Redesigning a minibinder against a ribonuclease P protein

The target is the protein component of ribonuclease P from an unclassified Candidatus Saccharibacteria organism, with this sequence: MLKQPNRLRRQKDFARVFKHGDTVHMPAFSVKYHANHHPSRTRVAVVISSKVAKRAVIRNRTRRRFYGQIQLFWPRIRPGMDVVILLRRQATDLRGAQLAEQLRSCFHKAGILH

The starting design is a minibinder of 67 residues: EEEDFEFTKKSNEYFPFIFKNFLGKGKYNSPDSKKLKKLLKKLGLSKKEQNSLIFLYDALKDFFKEQ

Predicted starting complex, target first:
């Protein structure tokens, strides 16, 4: 699981990413990202609404899967980015190699991977 | 085609307003998206742009609620 200093949490940081950031669209999710000025370390949020998955246990499980894959990639993720991953319904069924490949492809297109 | 929404520069300009008035501790901390939908129809945004802002509002509302 991704540790707290690498989790994006503050509303003002989300507002900055959504107003100024760029977007990559994938079938199961979209990623919005923007370089941060402070702190310089990369921070990630995985966001899923009750409109996408009604049950909290499903939302929590899906977030854990995404954060787990991001943790595995972490050595390849450039520093200094704020990253928001917006999940669609298809994301609740992604796991294993399919999840890893979509995340890798997305982060590569966004210029977030080394 | 599932994609009835689009993130554009125009629609992104409304995020600070949405955060201040619908998601933050401003005087409009409303959980109901009906008010946002009604407002967005008046702003001259395309349907895809409106859907994008509503999607983001719903997702972020639940995210901050569950923090």

The site on the target has a nonpolar patch formed by Phe14, Ala15 and Phe18 on a helix and Ala45, Val47 and Leu86 on strands. Its polar residues include Gln11, His25, Ser49 and Ser50, along with the positively charged Lys19, Lys32, Lys51, Arg59, Arg63 and Arg88. The binder meets this surface with its N-terminal loop, helix 1 and helix 3.

All structures and outcomes here are computed, with each verdict resting on a model's rating of the interface and not on an experiment. Each mutant is made from the current lead and compared with it, beginning with the starting design.

What happens when F7N, L56D, A59T and F64L are made together? The binder's loop residue Phe7 rests on target His25. On helix 3, Leu56 lies against target Phe18 and Leu86, Ala59 grazes target Val47 and Ser49, and Phe64 meets target Gln11 and Phe14.

Result: Computed binding goes down, and the starting design stays. The model cannot place the mutant reliably, so its contacts are unknown. A charged aspartate facing nonpolar residues is a plausible problem, but the mutations cannot be judged separately.

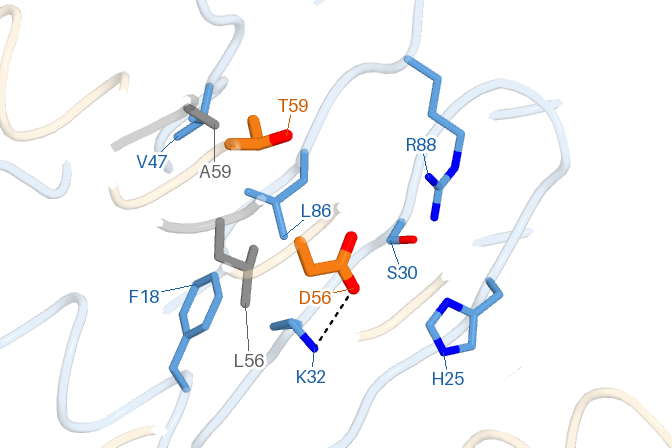
L56D and A59T near target Phe18, Val47 and Leu86, with old side chains in gray, new ones in orange and target residues in blue. In every panel, a dashed line is a polar contact in that particular model; the text counts only contacts that most of the models share.

How does E66I fare? Glu66, on the binder's helix 3, forms salt bridges with target Arg59 and Arg63.

Result: The mutant is expected to be a weaker binder and is dropped. Ile66 finds no lasting partner, presumably because a hydrocarbon side chain cannot replace the negative charge that pairs with the arginines.

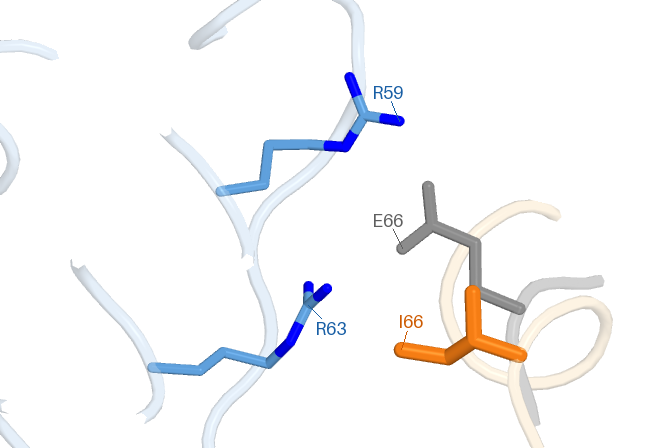
E66I beside target Arg59 and Arg63.

What does E13D do? Glu13, on the binder's helix 1, makes a salt bridge with target Lys19.

Result: Computed binding is about level, so the current lead remains. Asp13 makes the same bridge, which suggests that the shorter acid has enough reach.

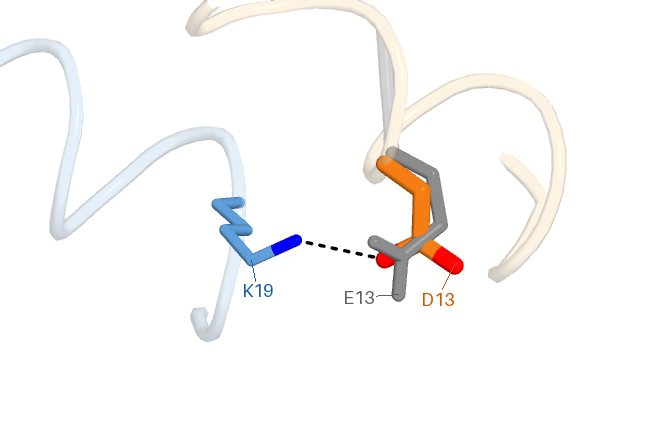
E13D with target Lys19.

What follows from D32Y? The binder's Asp32 sits in a loop and has no consistent contact with the target.

Result: The predicted effect is neutral, and the mutation is not kept. Tyr32 also stays off the target. Elsewhere, binder Phe5 picks up target Ser30 and binder Phe55 meets target Val52, with no evident benefit.

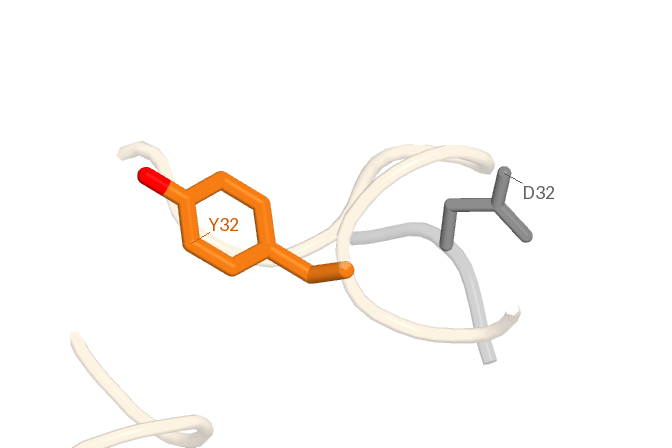
D32Y, with the old binder laid onto the new pose and no target residue close enough to draw.

How does the design respond to N12D? Asn12, on the binder's helix 1, lies against target Lys19.

Result: By the model, this mutant is about as likely to bind as the current lead, which stays. Asp12 forms a salt bridge with target Lys32 instead, perhaps exchanging one contact for another of similar worth.

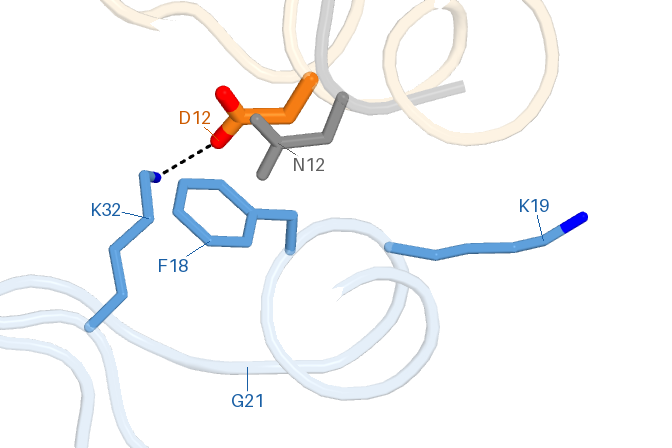
N12D among target Phe18, Lys19, Gly21 and Lys32.

What is the effect of E3I? Glu3, in the binder's N-terminal loop, has no regular partner on the target.

Result: Computed binding hardly moves, and the mutation is left behind. Ile3 leans on target Arg88, but this added contact seems to count for little.

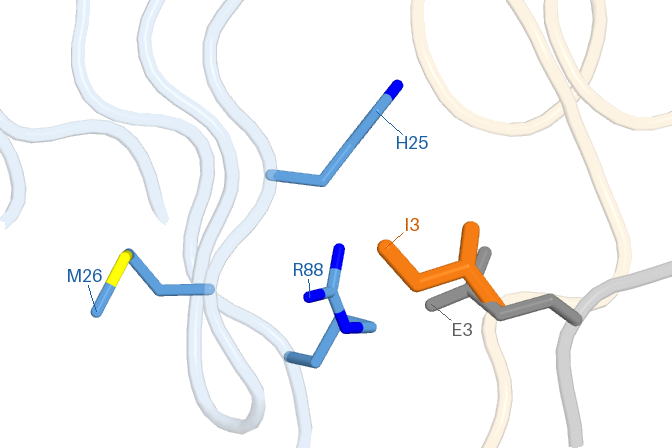
E3I near target His25, Met26 and Arg88.

What about E3F? The same unengaged Glu3 of the binder now becomes aromatic.

Result: The mutant is superior by the score and becomes the current lead. Phe3 itself makes no steady contact. Binder Phe5, Phe55 and Ala59 gain packing against target Leu86, Val52 and Ser49, respectively, while binder Leu60 loses target Phe18. The binder may be seated a little differently, but the contacts do not show why phenylalanine would cause that.

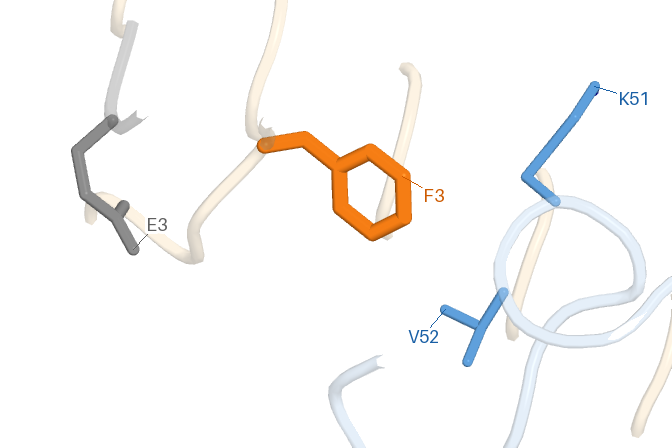
E3F, with the old binder laid onto the new pose and target Lys51 and Val52 drawn.

What comes of combining F5L, L56R, D62W and E66K? The binder's loop residue Phe5 touches target Ser30 and Leu86. On helix 3, Leu56 covers target Phe18 and Leu86, Asp62 hydrogen bonds to the side chain and backbone of target Ser50, and Glu66 pairs with target Arg59 and Arg63.

Result: The predicted effect is strongly negative, and the current lead stands. No trustworthy pose emerges. Removing acids and adding positive charges probably suits this basic surface poorly, though no single mutation can be blamed.

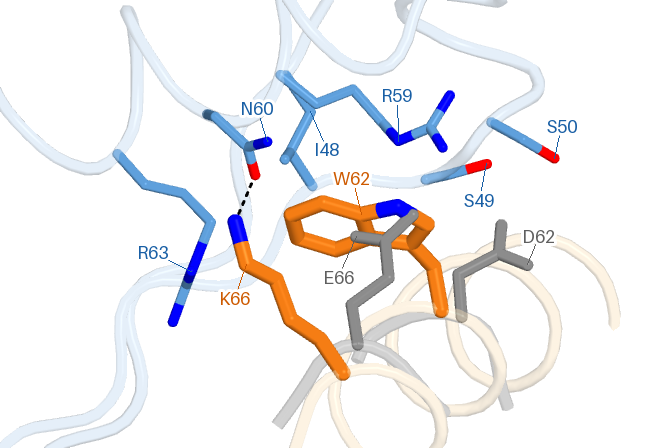
D62W and E66K near target Ser49, Ser50, Arg59 and Arg63.

How does D58H compare? Asp58, on the binder's helix 3, forms a salt bridge with target Lys51.

Result: The two designs are about equal by the score, so Asp58 stays. His58 packs against the lysine without the bridge, suggesting that this charge pair is dispensable.

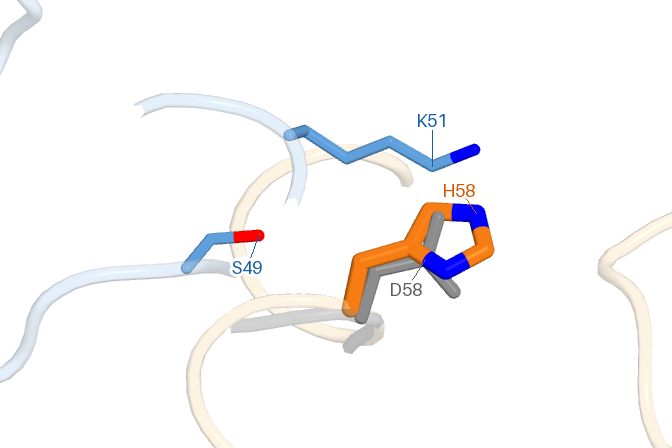
D58H beside target Ser49 and Lys51.

What do F19K, F63A, F64L and E66K do as a group? The binder's Phe19, on helix 1, contacts target Gln11, Phe14, Ala15 and Phe18, and its backbone hydrogen bonds to that glutamine. On helix 3, Phe63 sits against target Phe14, Ala45, Val46 and Val47, Phe64 meets target Gln11 and Phe14, and Glu66 bridges to target Arg59 and Arg63.

Result: The mutant is far less likely to bind, by the model, and is discarded. Its placement is too uncertain to read contacts from. The loss of aromatic packing around target Phe14 and the charge reversal may both contribute.

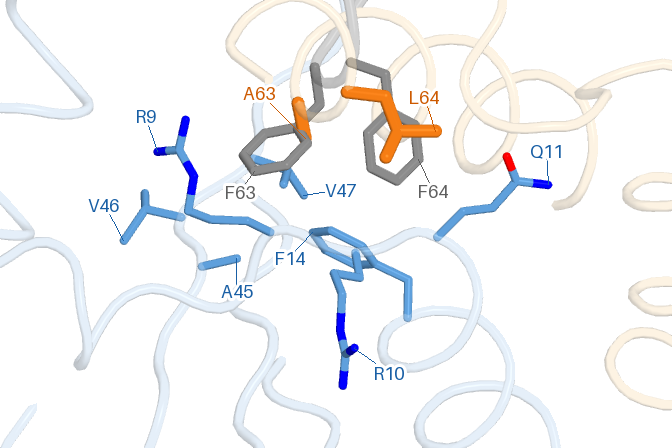
F63A and F64L with target Gln11, Phe14, Ala45, Val46 and Val47.

What happens with F64N alone? The ring of the binder's Phe64 lies against target Gln11 and Phe14.

Result: Computed binding falls sharply, and Phe64 is retained. Asn64 has no stable contact, probably being too small and polar to cover the same surface. Binder Phe5 gains packing with target Arg88, and binder Asn12 touches target Phe18 and hydrogen bonds to its backbone, but these do not compensate.

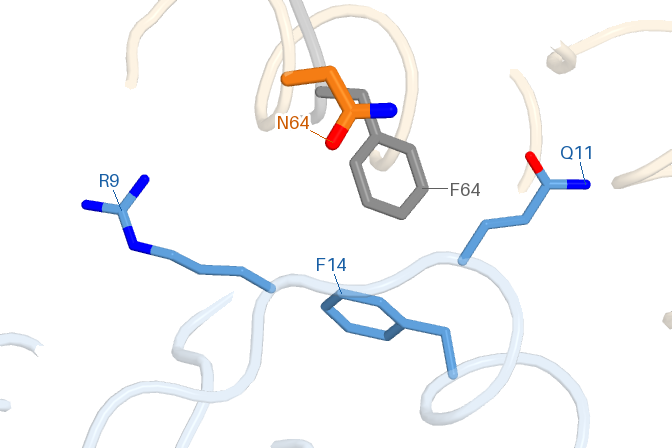
F64N near target Arg9, Gln11 and Phe14.

How does D58V turn out? It replaces the binder's Asp58, the salt bridge partner of target Lys51, with a small nonpolar residue.

Result: The mutant is expected to bind about as well as the current lead and is not adopted. Val58 still touches the lysine. As with histidine, simple packing appears to be enough here.

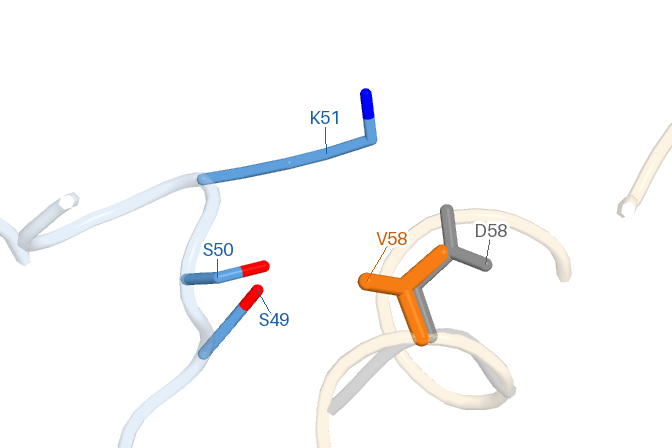
D58V with target Ser49, Ser50 and Lys51.

What does F63R bring? The binder's Phe63 occupies the surface formed by target Phe14, Ala45, Val46 and Val47.

Result: This mutant is inferior by the score and is set aside. The new arginine keeps contact with target Phe14 and hydrogen bonds to the backbone of target Leu8, but leaves the strand residues. Binder Asp62 also loses its hydrogen bonds to target Ser50, and binder Glu66 its bridge to target Arg59. The ring may therefore help to hold its polar neighbors in position.

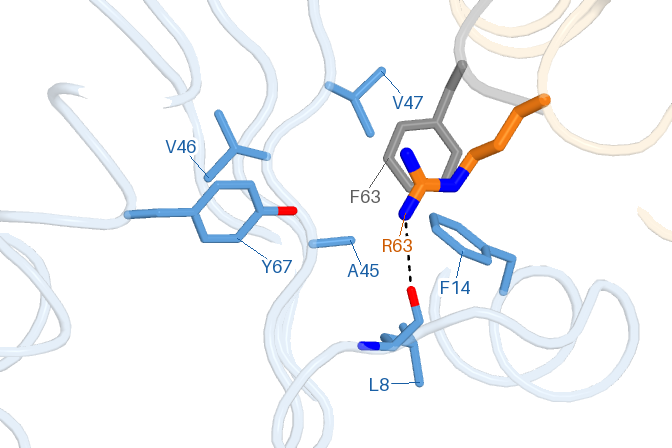
F63R among target Leu8, Phe14, Ala45, Val46 and Val47.

Where does F64E leave the design? An acid now takes the place of the binder's Phe64, which contacts target Gln11 and Phe14.

Result: A much weaker binder is expected, so the current lead holds. Glu64 settles on no target residue. Although the site is rich in positive charge, this spot appears to call for nonpolar packing.

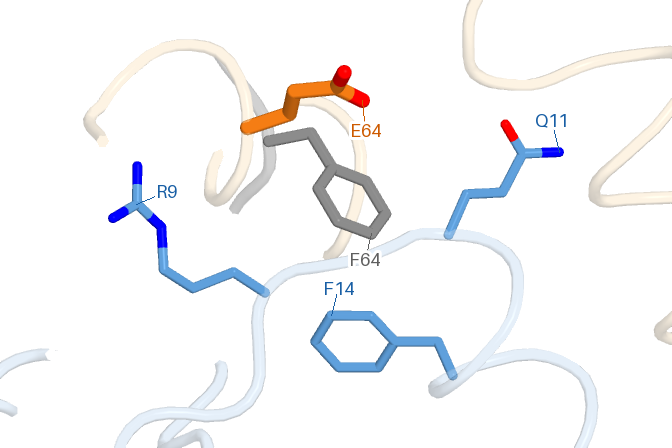
F64E near target Arg9, Gln11 and Phe14.

What is the outcome of N12K? In the current lead, the binder's Asn12 only brushes target Phe18 and Lys19.

Result: Computed binding goes up, and the mutant, carrying E3F and N12K, is the new current lead. Lys12 lies along target Lys19. In the binder's loop, the Phe5 backbone gains a hydrogen bond to target Lys32, and Glu6 packs and hydrogen bonds with target His25. Two lysines offer no charge attraction, so the benefit may come from the longer side chain's reach or from the loop contacts.

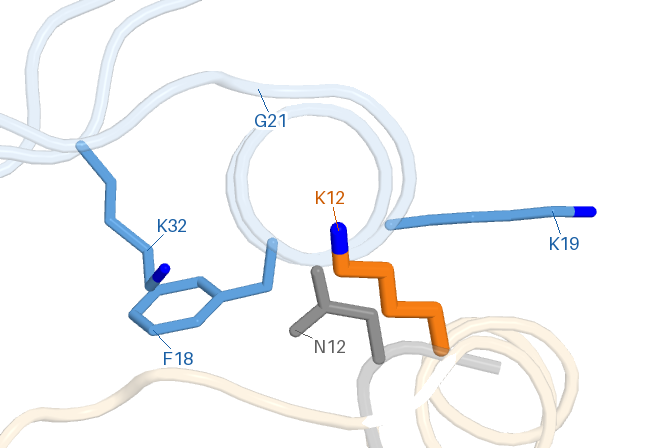
N12K among target Phe18, Lys19, Gly21 and Lys32.

How do F3Y, E6K, F63L and E66D act together? In the binder's loop, the Phe3 backbone now hydrogen bonds to target Arg88, and Glu6 engages target His25. On helix 3, Phe63 spans target Phe14 and Ala45 through Val47, while Glu66 pairs with target Arg59 and Arg63.

Result: The predicted effect is negative, and none is carried forward. Tyr3 only skims target Arg88 and Arg89, and Lys6 touches target His25 without the hydrogen bond. Leu63 retains only target Phe14, Asp66 has no steady partner, and binder Asp62 loses its bonds to target Ser50. New contacts from binder Phe55 to target Ser49 and from binder Gln67 to the backbone of target Arg9 do not make up the difference. The side chains at binder positions 63 and 66 may be too short, though neither mutation is tested alone.

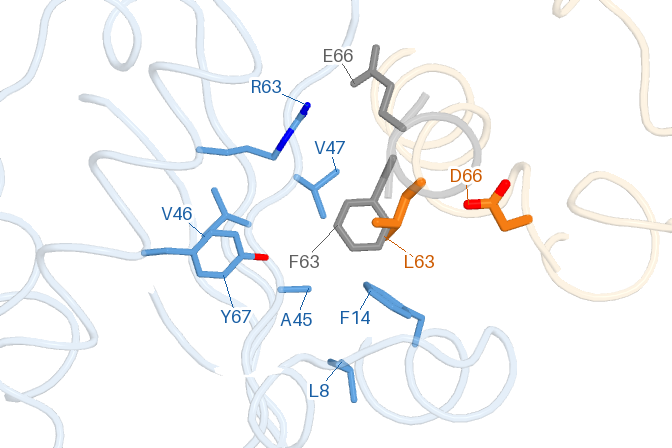
F63L and E66D near target Phe14, Ala45, Val47 and Arg63.

What happens when T8D, S11I, F15M and S30D are combined? On the binder's helix 1, Thr8 and Ser11 have no lasting contacts, while Phe15 rests on target Phe18 and Lys19. The binder's Ser30, in a loop, is also unengaged.

Result: The mutant is more likely to bind, by the model, and becomes the current lead. Asp8 forms a salt bridge with target Lys32, Ile11 lightly touches target Phe18 and Lys32, Met15 keeps target Phe18, and Asp30 remains free. Hydrogen bonds appear from binder Lys12 to the backbone of target Gly21 and from the backbone of binder Leu23 to target Gln11. Binder Phe5 trades target Lys32 and Leu86 for target His25, to which binder Glu6 loses its hydrogen bond. The new salt bridge is a reasonable explanation, but the credit belongs to the whole group.

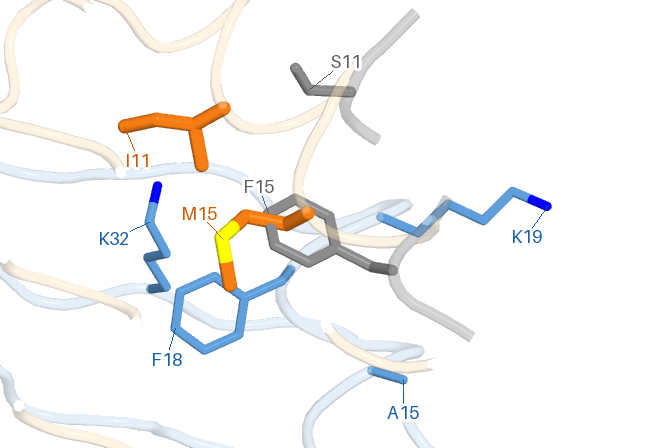
F15M and S11I with target Ala15, Phe18, Lys19 and Lys32.

What does F64Q do in this setting? The binder's Phe64 still lies against target Gln11 and Phe14.

Result: Computed binding goes down, and the mutation is rejected. Gln64 makes only glancing contact with target Gln11 and none with target Phe14. Like asparagine and glutamate, it seems unable to stand in for the ring.

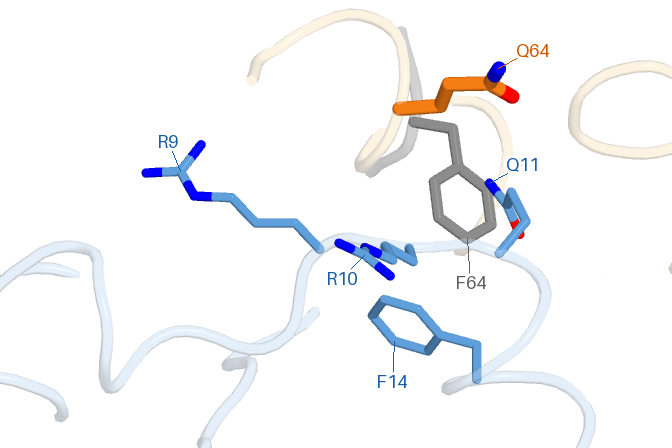
F64Q near target Arg9, Arg10, Gln11 and Phe14.

The best design overall carries E3F, T8D, S11I, N12K, F15M and S30D. It has a confidently modelled interface and is expected to be a much stronger binder than the starting design.

Its sequence is: EEFDFEFDKKIKEYMPFIFKNFLGKGKYNDPDSKKLKKLLKKLGLSKKEQNSLIFLYDALKDFFKEQ

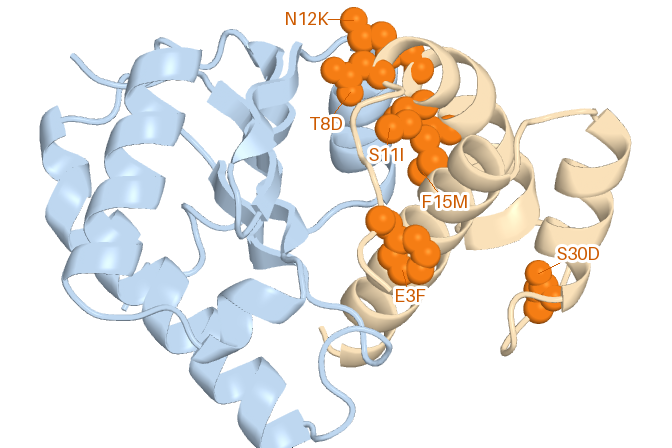
The whole final complex, with the target in pale blue, the binder in pale orange and the side chains that differ from the start as orange spheres.

Against this target, the predictions favor aromatic side chains around target Phe14. The clearest cases are binder Phe64, where every polar replacement lowers computed binding, and binder Phe63, which also reaches target Ala45 and Val47. Binder Phe19, Leu56 and Leu60 extend the nonpolar face over target Phe18, although no mutant isolates their contributions.

Around that core, the predictions favor well-placed acids. Binder Glu66, facing target Arg59 and Arg63, has the most direct support. Binder Asp62 at target Ser49 and Ser50, and binder Asp8 at target Lys32, are supported only by modelled contacts and grouped mutations. Binder position 58 tolerates histidine or valine, and position 13 accepts either acid. Lysine at binder position 12 and phenylalanine at position 3 each raise computed binding, for less certain reasons.

The predictions argue against polar or charged residues at binder positions 63 and 64 and against removing the acid at position 66. More tentatively, they also disfavor shortening the side chains at 63 and 66 or placing a charge at 19 or 56, where the binder covers the target's nonpolar patch.